Student: The target is a phage portal protein from Bacillota, possibly just one domain of it. Its sequence is MDMKYFMRAELKQDEIVEIPGIEIFKDEKGKLIPFKVKVLGTEEVNDIRKAFSKKRIVMDEKGKRLFDKLGRPVLSDETDTEAATRRLVVEALIYPDLKDPELMKFYEAKDVMEMPFKLFKNPKHWAYVSNAVAEVLGINSDEAVSDDELINEAKNS

The starting design, a 63-residue minibinder, is MEEELAKKFKKEAEKLNKEEMVDQYLFLKKQAKEAGLSSKERQRLGFLLLKIFWKEYKKKQEQ

A model of the two together, with the target as the first chain:
């Protein structure tokens, strides 16, 4: 068993994926501005998800606490999926840079978490960007904007 | 994703039939769901569409 096959220098550097931007963002020649997405590491993604998760006591259908066979309360993780998705976009989308101070000043954003909804005010644009970032990161869509939401917006457009 | 189905979506993506690339992306993902692709298969398709659309867009800009 030789560990040399697992020694890859490129894993020490960030991977950046270029994807199509959206129609409202074009250069002076009318060309679509590309978006650039950093492929976040597994640890980064997990840390973001944990930041928007909390333990909840599981209740039965009558509103009573559920207990395991050892008499301990059953706990479940509850994730604010929408907020976690916005944070993933903030961290992964490096162009446009949603953390850029000049851009935040232009949009009068006091918190970086406001920025996705400033640039992607149109719901179909947010649906595109949120799912595109998840697809680049290889994250299940159930942990981001669901495919059902994308399909509903396609019907309405 | 089956090789035949992937060829179909690649061909449709290369046409760039919608005014906005976003509209075509959403439309093709809707078609994939109606064709019975799972959530994971549609996510993989979505990534493929992003690559195809960007490649085709840049090719048209060179013409």
């Amino acid at each position: 068993m030789d560990m040399k096959y697992f020694m890859r220098a490129e894993l020490k550097q960030d991977e950046i994926v270029e994807i199509p931007g959206i129609e409202i963002f074009k250069d002076e020649k009318g060309k679509l501005i590309p978006f650039k997405v950093k492929v976040l590491g597994t640890e980064e993604v997990n840390d973001i998800r944990k930041a928007f998760s909390k333990k909840r006591i599981v209740m039965d259908e009558k509103g009573k606490r559920l207990f395991d066979k050892l008499g301990r309360p059953v706990l479940s993780d509850e994730t604010d999926t929408e907020a976690a998705t916005r944070r993933l976009v903030v961290e992964a989308l490096i162009y446009p840079d949603l953390k850029d101070p000049e851009l935040m000043k232009f949009y009068e954003a006091k918190d970086v978490m406001e920025m996705p909804f400033k640039l992607f005010k149109n719901p179909k644009h947010w649906a595109y960007v949120s799912n595109a970032v998840a697809e680049v990161l290889g994250i299940n869509s159930d942990e981001a904007v669901s495919d059902d939401e994308l399909i509903n917006e396609a019907k309405n457009s | 994703m089956e090789e035949e189905l992937a060829k179909k979506f690649k061909k449709e993506a290369e046409k760039l039939n919608k005014e906005e690339m976003v509209d075509q992306y959403l439309f093709l993902k809707k078609q994939a769901k109606e064709a019975g692709l799972s959530s994971k298969e549609r996510q993989r398709l979505g990534f493929l569409l992003l690559k195809i659309f960007w490649k085709e867009y840049k090719k048209k800009q060179e013409q």

Where does it sit?

Tutor: Its second and third helices lie against a target helix carrying Lys124, Tyr128, Ala132 and Glu135, and a neighboring strand and loops bearing Ile19, Pro20, Leu32 and Pro34. All the structures and shifts in binding here come from computation, not experiment.

Student: What happens with Val22Ile, Ser39Lys and Phe47Lys together?

Tutor: Predicted binding is improved, and this becomes the working design. In the binder's second helix, the larger Ile22 still rests on target Lys124 and Tyr128, though no longer on target Ile22. In the third, position 39 only grazes target Asn140 either way, while Lys47 largely gives up phenylalanine's packing on target Glu135 and Val136. The pose shifts, bringing binder Lys18 against target Leu32 and letting binder Glu19 hydrogen-bond to the backbone of target Glu23. No single swap can take the credit.

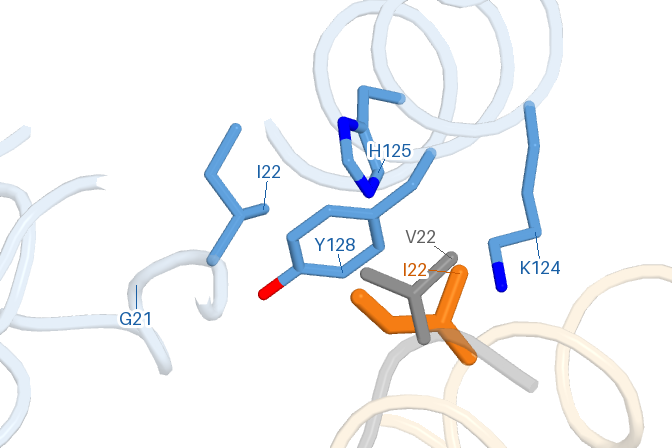
Val22Ile near target Lys124 and Tyr128, with the old side chain gray, the new one orange and target residues blue. In every panel, a dashed line is a polar contact in that particular model; the text counts only contacts that most of the models share.

Student: How about Trp54Arg, in the third helix?

Tutor: It ranks lower, so Trp54 stays. Tryptophan spreads over target Glu18, Ile19, Pro20 and Pro34. Arginine hydrogen-bonds to the backbone of Glu18 but packs only against Pro20. A flexible, charged chain is probably a poor substitute for a broad ring on this largely nonpolar patch.

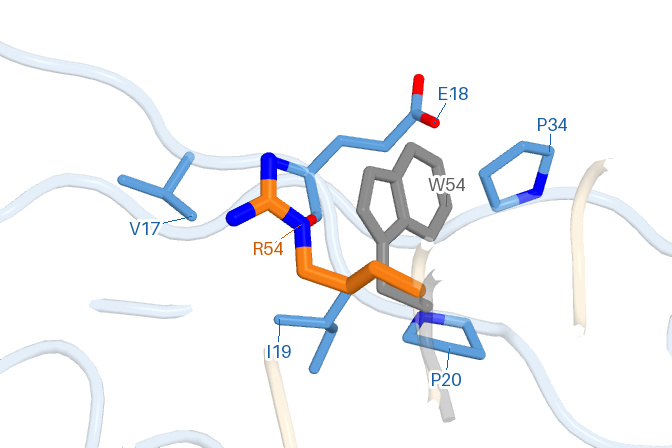
Trp54Arg beside target Glu18, Ile19, Pro20 and Pro34.

Student: And Lys18Pro, in the second helix?

Tutor: Predicted affinity increases, and Pro18 joins the working design. Both residues lean on target Leu32, but with proline the backbone of binder Glu19 gains a hydrogen bond to target Lys124. Proline is often comfortable at the start of a helix, and it may steady its neighbor there.

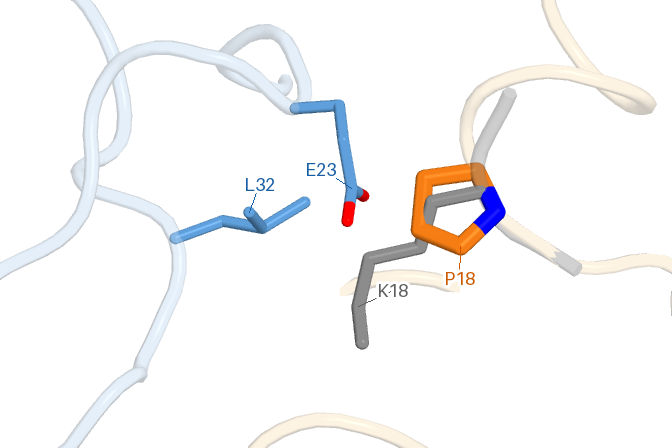
Lys18Pro with target Glu23 and Leu32.

Student: What about Glu19Asn, Ile22Tyr and Gln61Leu?

Tutor: That design scores far below the working design, and the model cannot place it reliably. Binder Glu19 had a salt bridge to target Lys124 and hydrogen bonds to His125 and the Glu23 backbone; asparagine is shorter and neutral. Tyrosine may crowd the space binder Ile22 fills against target Lys124 and Tyr128. Near the binder's end, leucine's side chain cannot copy Gln61's hydrogen bond to the target Leu32 backbone. Any of these could be responsible.

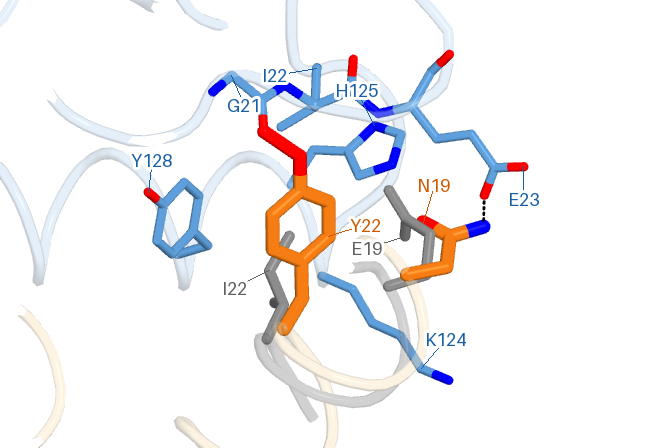
Ile22Tyr and Glu19Asn near target Glu23, Lys124, His125 and Tyr128.

Student: Suppose we combine Tyr25Phe, Lys30Leu and Tyr57Phe.

Tutor: Predicted binding is essentially unchanged, and none is kept. Both rings hold their places, Phe25 on target Tyr128 and Asn131, and Phe57 on target Pro20, Leu32 and Pro34. Gone are binder Tyr25's hydrogen bond to target Glu135 and binder Tyr57's to the target Gly21 and Leu32 backbones. Meanwhile Leu30 packs against target Ile151 and Ala154, where lysine only brushed Asp148. Either the hydroxyls matter little or the new packing offsets their loss.

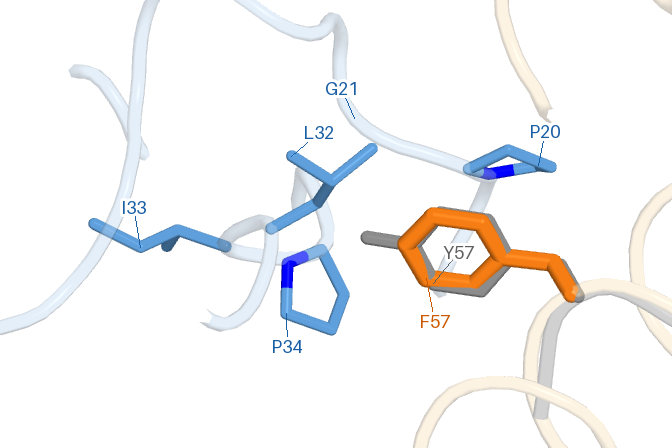
Tyr57Phe among target Pro20, Gly21, Leu32 and Pro34.

Student: What does Gly46Lys do in the third helix?

Tutor: Predicted affinity decreases sharply. Glycine hardly meets target Glu135, and lysine only skims it and Asn131, forming no salt bridge. Elsewhere, binder Ile22 and the backbone of binder Glu19 lose contact with target Lys124. Perhaps a long side chain here disturbs how the helices sit, though the local contacts don't explain so large a drop.

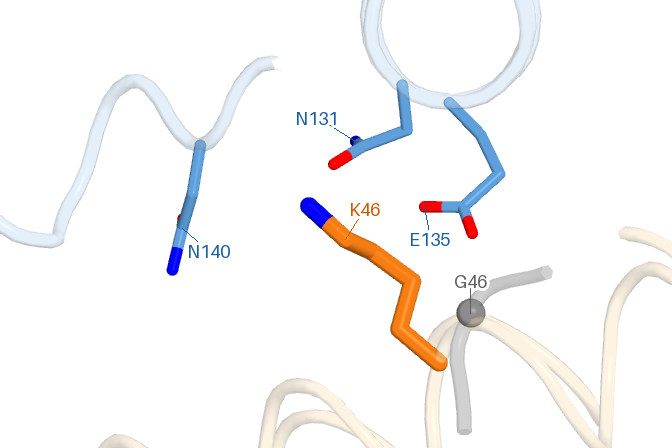
Gly46Lys near target Asn131, Glu135 and Asn140.

Student: And Arg42Gln, one turn earlier?

Tutor: It ranks about level with the working design, which keeps Arg42. Arginine forms a salt bridge with target Asp142, whereas glutamine finds no lasting partner. Binder Lys29 also loses its hydrogen bond to target Ser141. These links to the target loop seem dispensable, possibly because water competes for them.

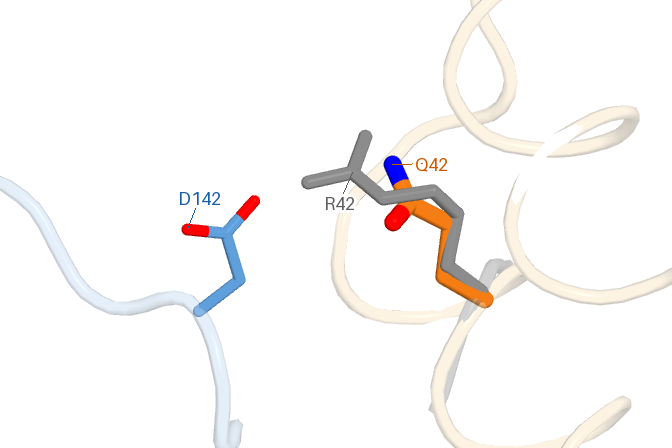
Arg42Gln with target Asp142.

Student: How does Phe53Ile fare?

Tutor: By the model, it is much less likely to bind. From the third helix, phenylalanine spans target Pro20 and Tyr128, joining the loop and helix sides of the site. Isoleucine reaches only Pro20, and binder Leu50 also comes away from target Ile19. Being nonpolar is apparently not enough; the ring's reach seems to matter.

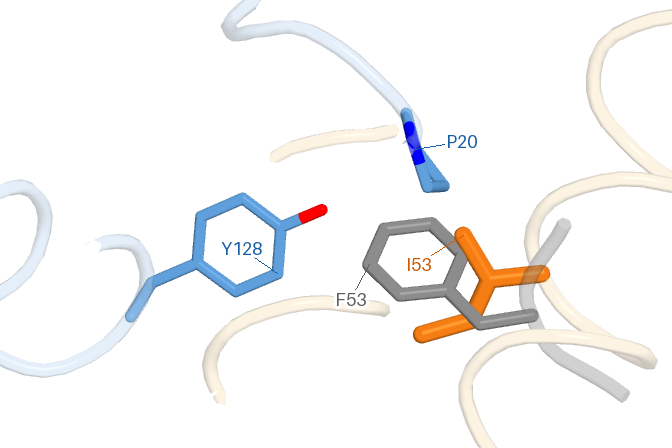
Phe53Ile with target Pro20 and Tyr128.

Student: What about Leu50Lys, in the same helix?

Tutor: Predicted binding is reduced. Leucine nestles against target Ile19, Ala132 and Glu135. Lysine keeps the first two and forms a salt bridge with Glu135, but binder Glu19 loses its hydrogen bonds involving the target Glu23 backbone and its own backbone. The salt bridge probably fails to repay putting a charge in a partly nonpolar hollow.

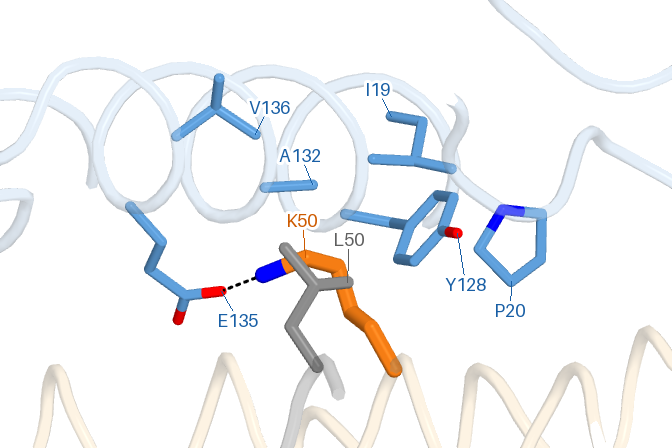
Leu50Lys among target Ile19, Ala132 and Glu135.

Student: And Leu26Phe, in the second helix?

Tutor: It scores below the working design. Leucine touches target Ala127, and phenylalanine adds Tyr128, Asn131 and Ile151. However, binder Tyr25 loses its packing on target Tyr128, while binder Asp23's packing and Glu19's backbone bond to target Lys124 both go. The ring seems to win its contacts at its neighbors' expense.

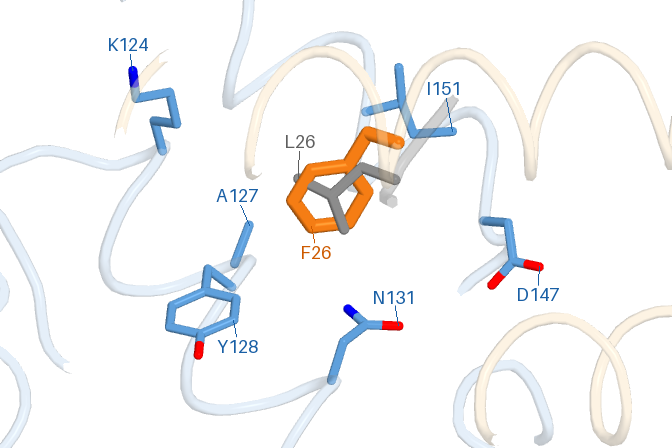
Leu26Phe near target Ala127, Tyr128, Asn131 and Ile151.

Student: Back at position 54, what does Trp54Tyr do?

Tutor: Predicted affinity holds about steady, and Trp54 remains. Tyrosine still covers target Glu18, Ile19 and Pro20, giving up Pro34 but adding a hydrogen bond to Glu18. Set beside the arginine result, this suggests the patch wants an aromatic face, and either ring can supply it.

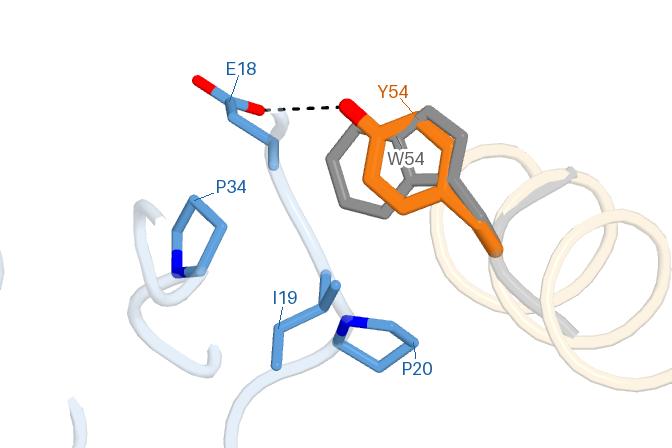
Trp54Tyr beside target Glu18, Ile19, Pro20 and Pro34.

Student: What if Lys39Ser restores the starting residue?

Tutor: The ranking barely moves, so Lys39 is retained. Lysine lies against target Asn140, and serine hydrogen-bonds to it instead. Either polar residue seems to suit this spot, which hints that Ser39Lys contributed little to the first design's gain.

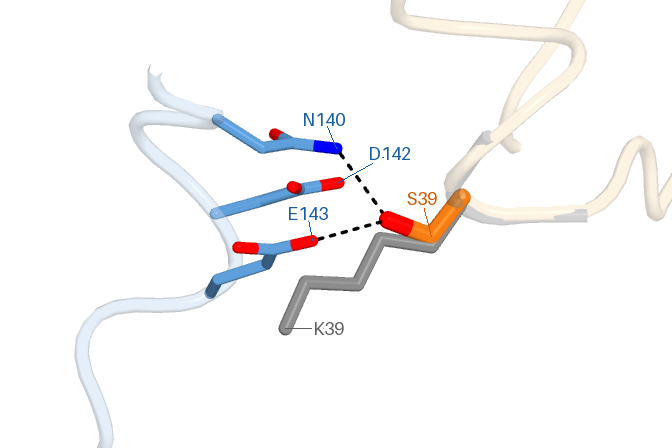
Lys39Ser near target Asn140, Asp142 and Glu143.

Student: How about Glu19Asp, Leu26Ala and Leu50Tyr together?

Tutor: This design ranks far lower, with no trustworthy pose. Aspartate keeps the charge but may fall short of target Lys124 and His125. Alanine offers less to target Ala127, and tyrosine puts a bulky ring where leucine meets target Ile19 and Ala132. These are possibilities only, since the swaps come together.

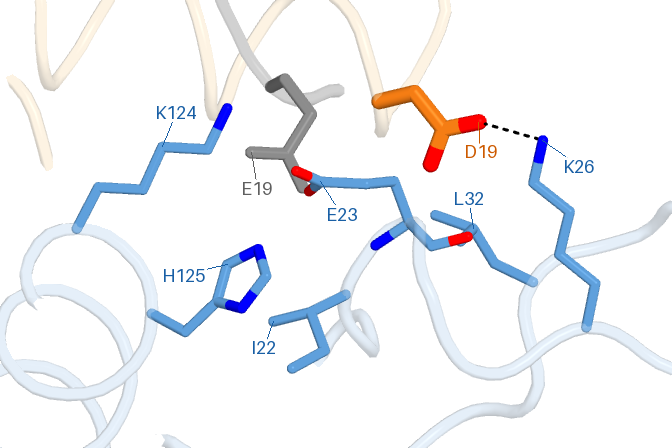
Glu19Asp near target Glu23, Lys124 and His125.

Student: And Leu50Trp alone?

Tutor: Predicted binding is greatly reduced. Tryptophan keeps leucine's partners and adds target Pro20 and Val136. Yet binder Pro18 leaves target Leu32, binder Tyr25 leaves target Asn131, and binder Glu19 loses its bond to the target Glu23 backbone. The large ring may act as a wedge, loosening the second helix's fit.

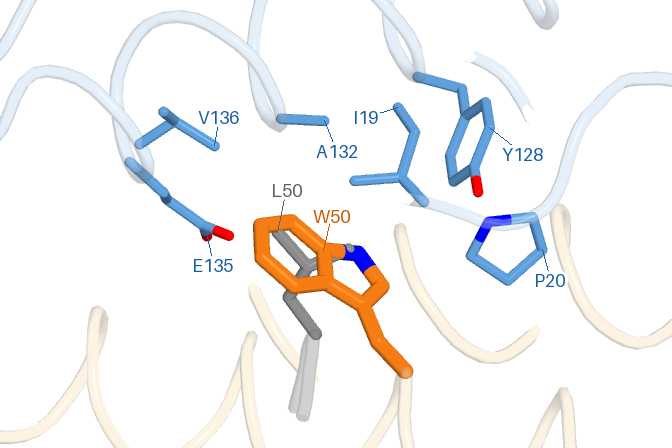
Leu50Trp among target Ile19, Pro20, Ala132, Glu135 and Val136.

Student: What comes of Lys29Phe, Leu50Val and Tyr57Phe?

Tutor: The design scores far below the working design, and its placement is too uncertain to read new contacts. In the second helix, Lys29 had a salt bridge to target Glu135 and hydrogen bonds to Asn131 and Ser141, which phenylalanine cannot supply. Valine may underfill leucine's hollow. Tyr57Phe was tolerated in another combination, so the other swaps are likelier causes, though neither is isolated.

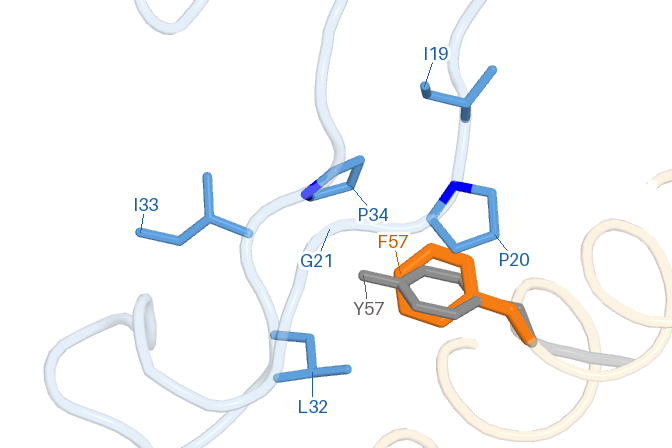
Tyr57Phe near target Pro20, Gly21, Leu32 and Pro34.

Student: And Leu50Asn?

Tutor: The model makes it far less likely to bind. Asparagine loses target Ile19, Ala132 and Glu135, touching only Pro20. The pose shifts, and binder Glu19 again loses its backbone-involving bonds to target Glu23 and Lys124. Taken with lysine and tryptophan, this suggests position 50 needs both leucine's nonpolar character and roughly its shape.

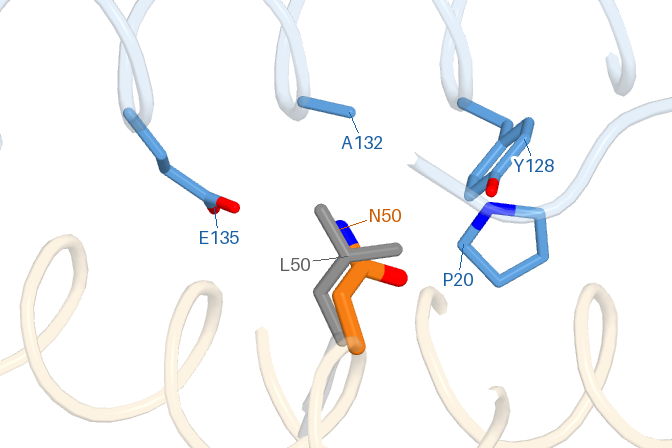
Leu50Asn, with the old binder laid onto the new pose, near target Pro20, Tyr128, Ala132 and Glu135.

Student: Which design is best overall?

Tutor: The working design carrying Lys18Pro, Val22Ile, Ser39Lys and Phe47Lys. It ranks far higher than the start, and its predicted interface is confident. Its sequence is MEEELAKKFKKEAEKLNPEEMIDQYLFLKKQAKEAGLSKKERQRLGKLLLKIFWKEYKKKQEQ

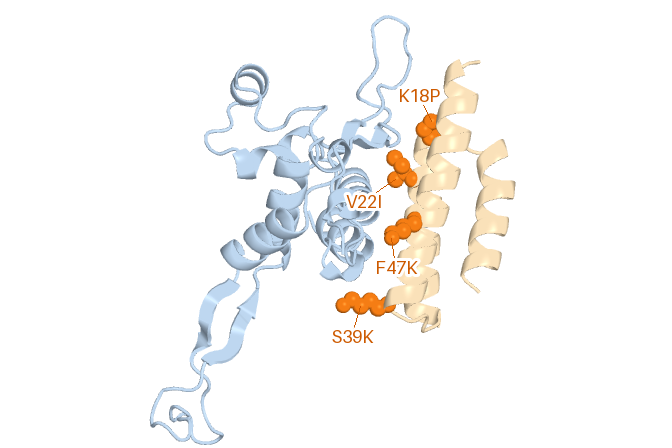
The whole final complex, with the target pale blue, the binder pale orange and side chains that differ from the start as orange spheres.

Student: So what does this target want from a binder?

Tutor: The predictions favor a closely fitted nonpolar center: leucine at binder position 50 against target Ile19 and Ala132, phenylalanine at 53 spanning target Pro20 and Tyr128, and an aromatic ring at 54 over target Ile19 and Pro20. Rings at binder 25 and 57 extend that surface, and their hydroxyls may be optional.

In the second helix, they favor proline at 18 and leucine over phenylalanine at 26. Binder Glu19 and Ile22 by target Lys124, and binder Lys29 by target Glu135, look worth keeping, although none was swapped alone. Binder positions 39 and 42 tolerate the polar alternatives tried.

They argue against lysine in place of Gly46, charge at 50 or 54, a bulky or polar residue at 50, and a smaller one at 53. Above all, an added contact or salt bridge is not predicted to help when it costs the fit elsewhere.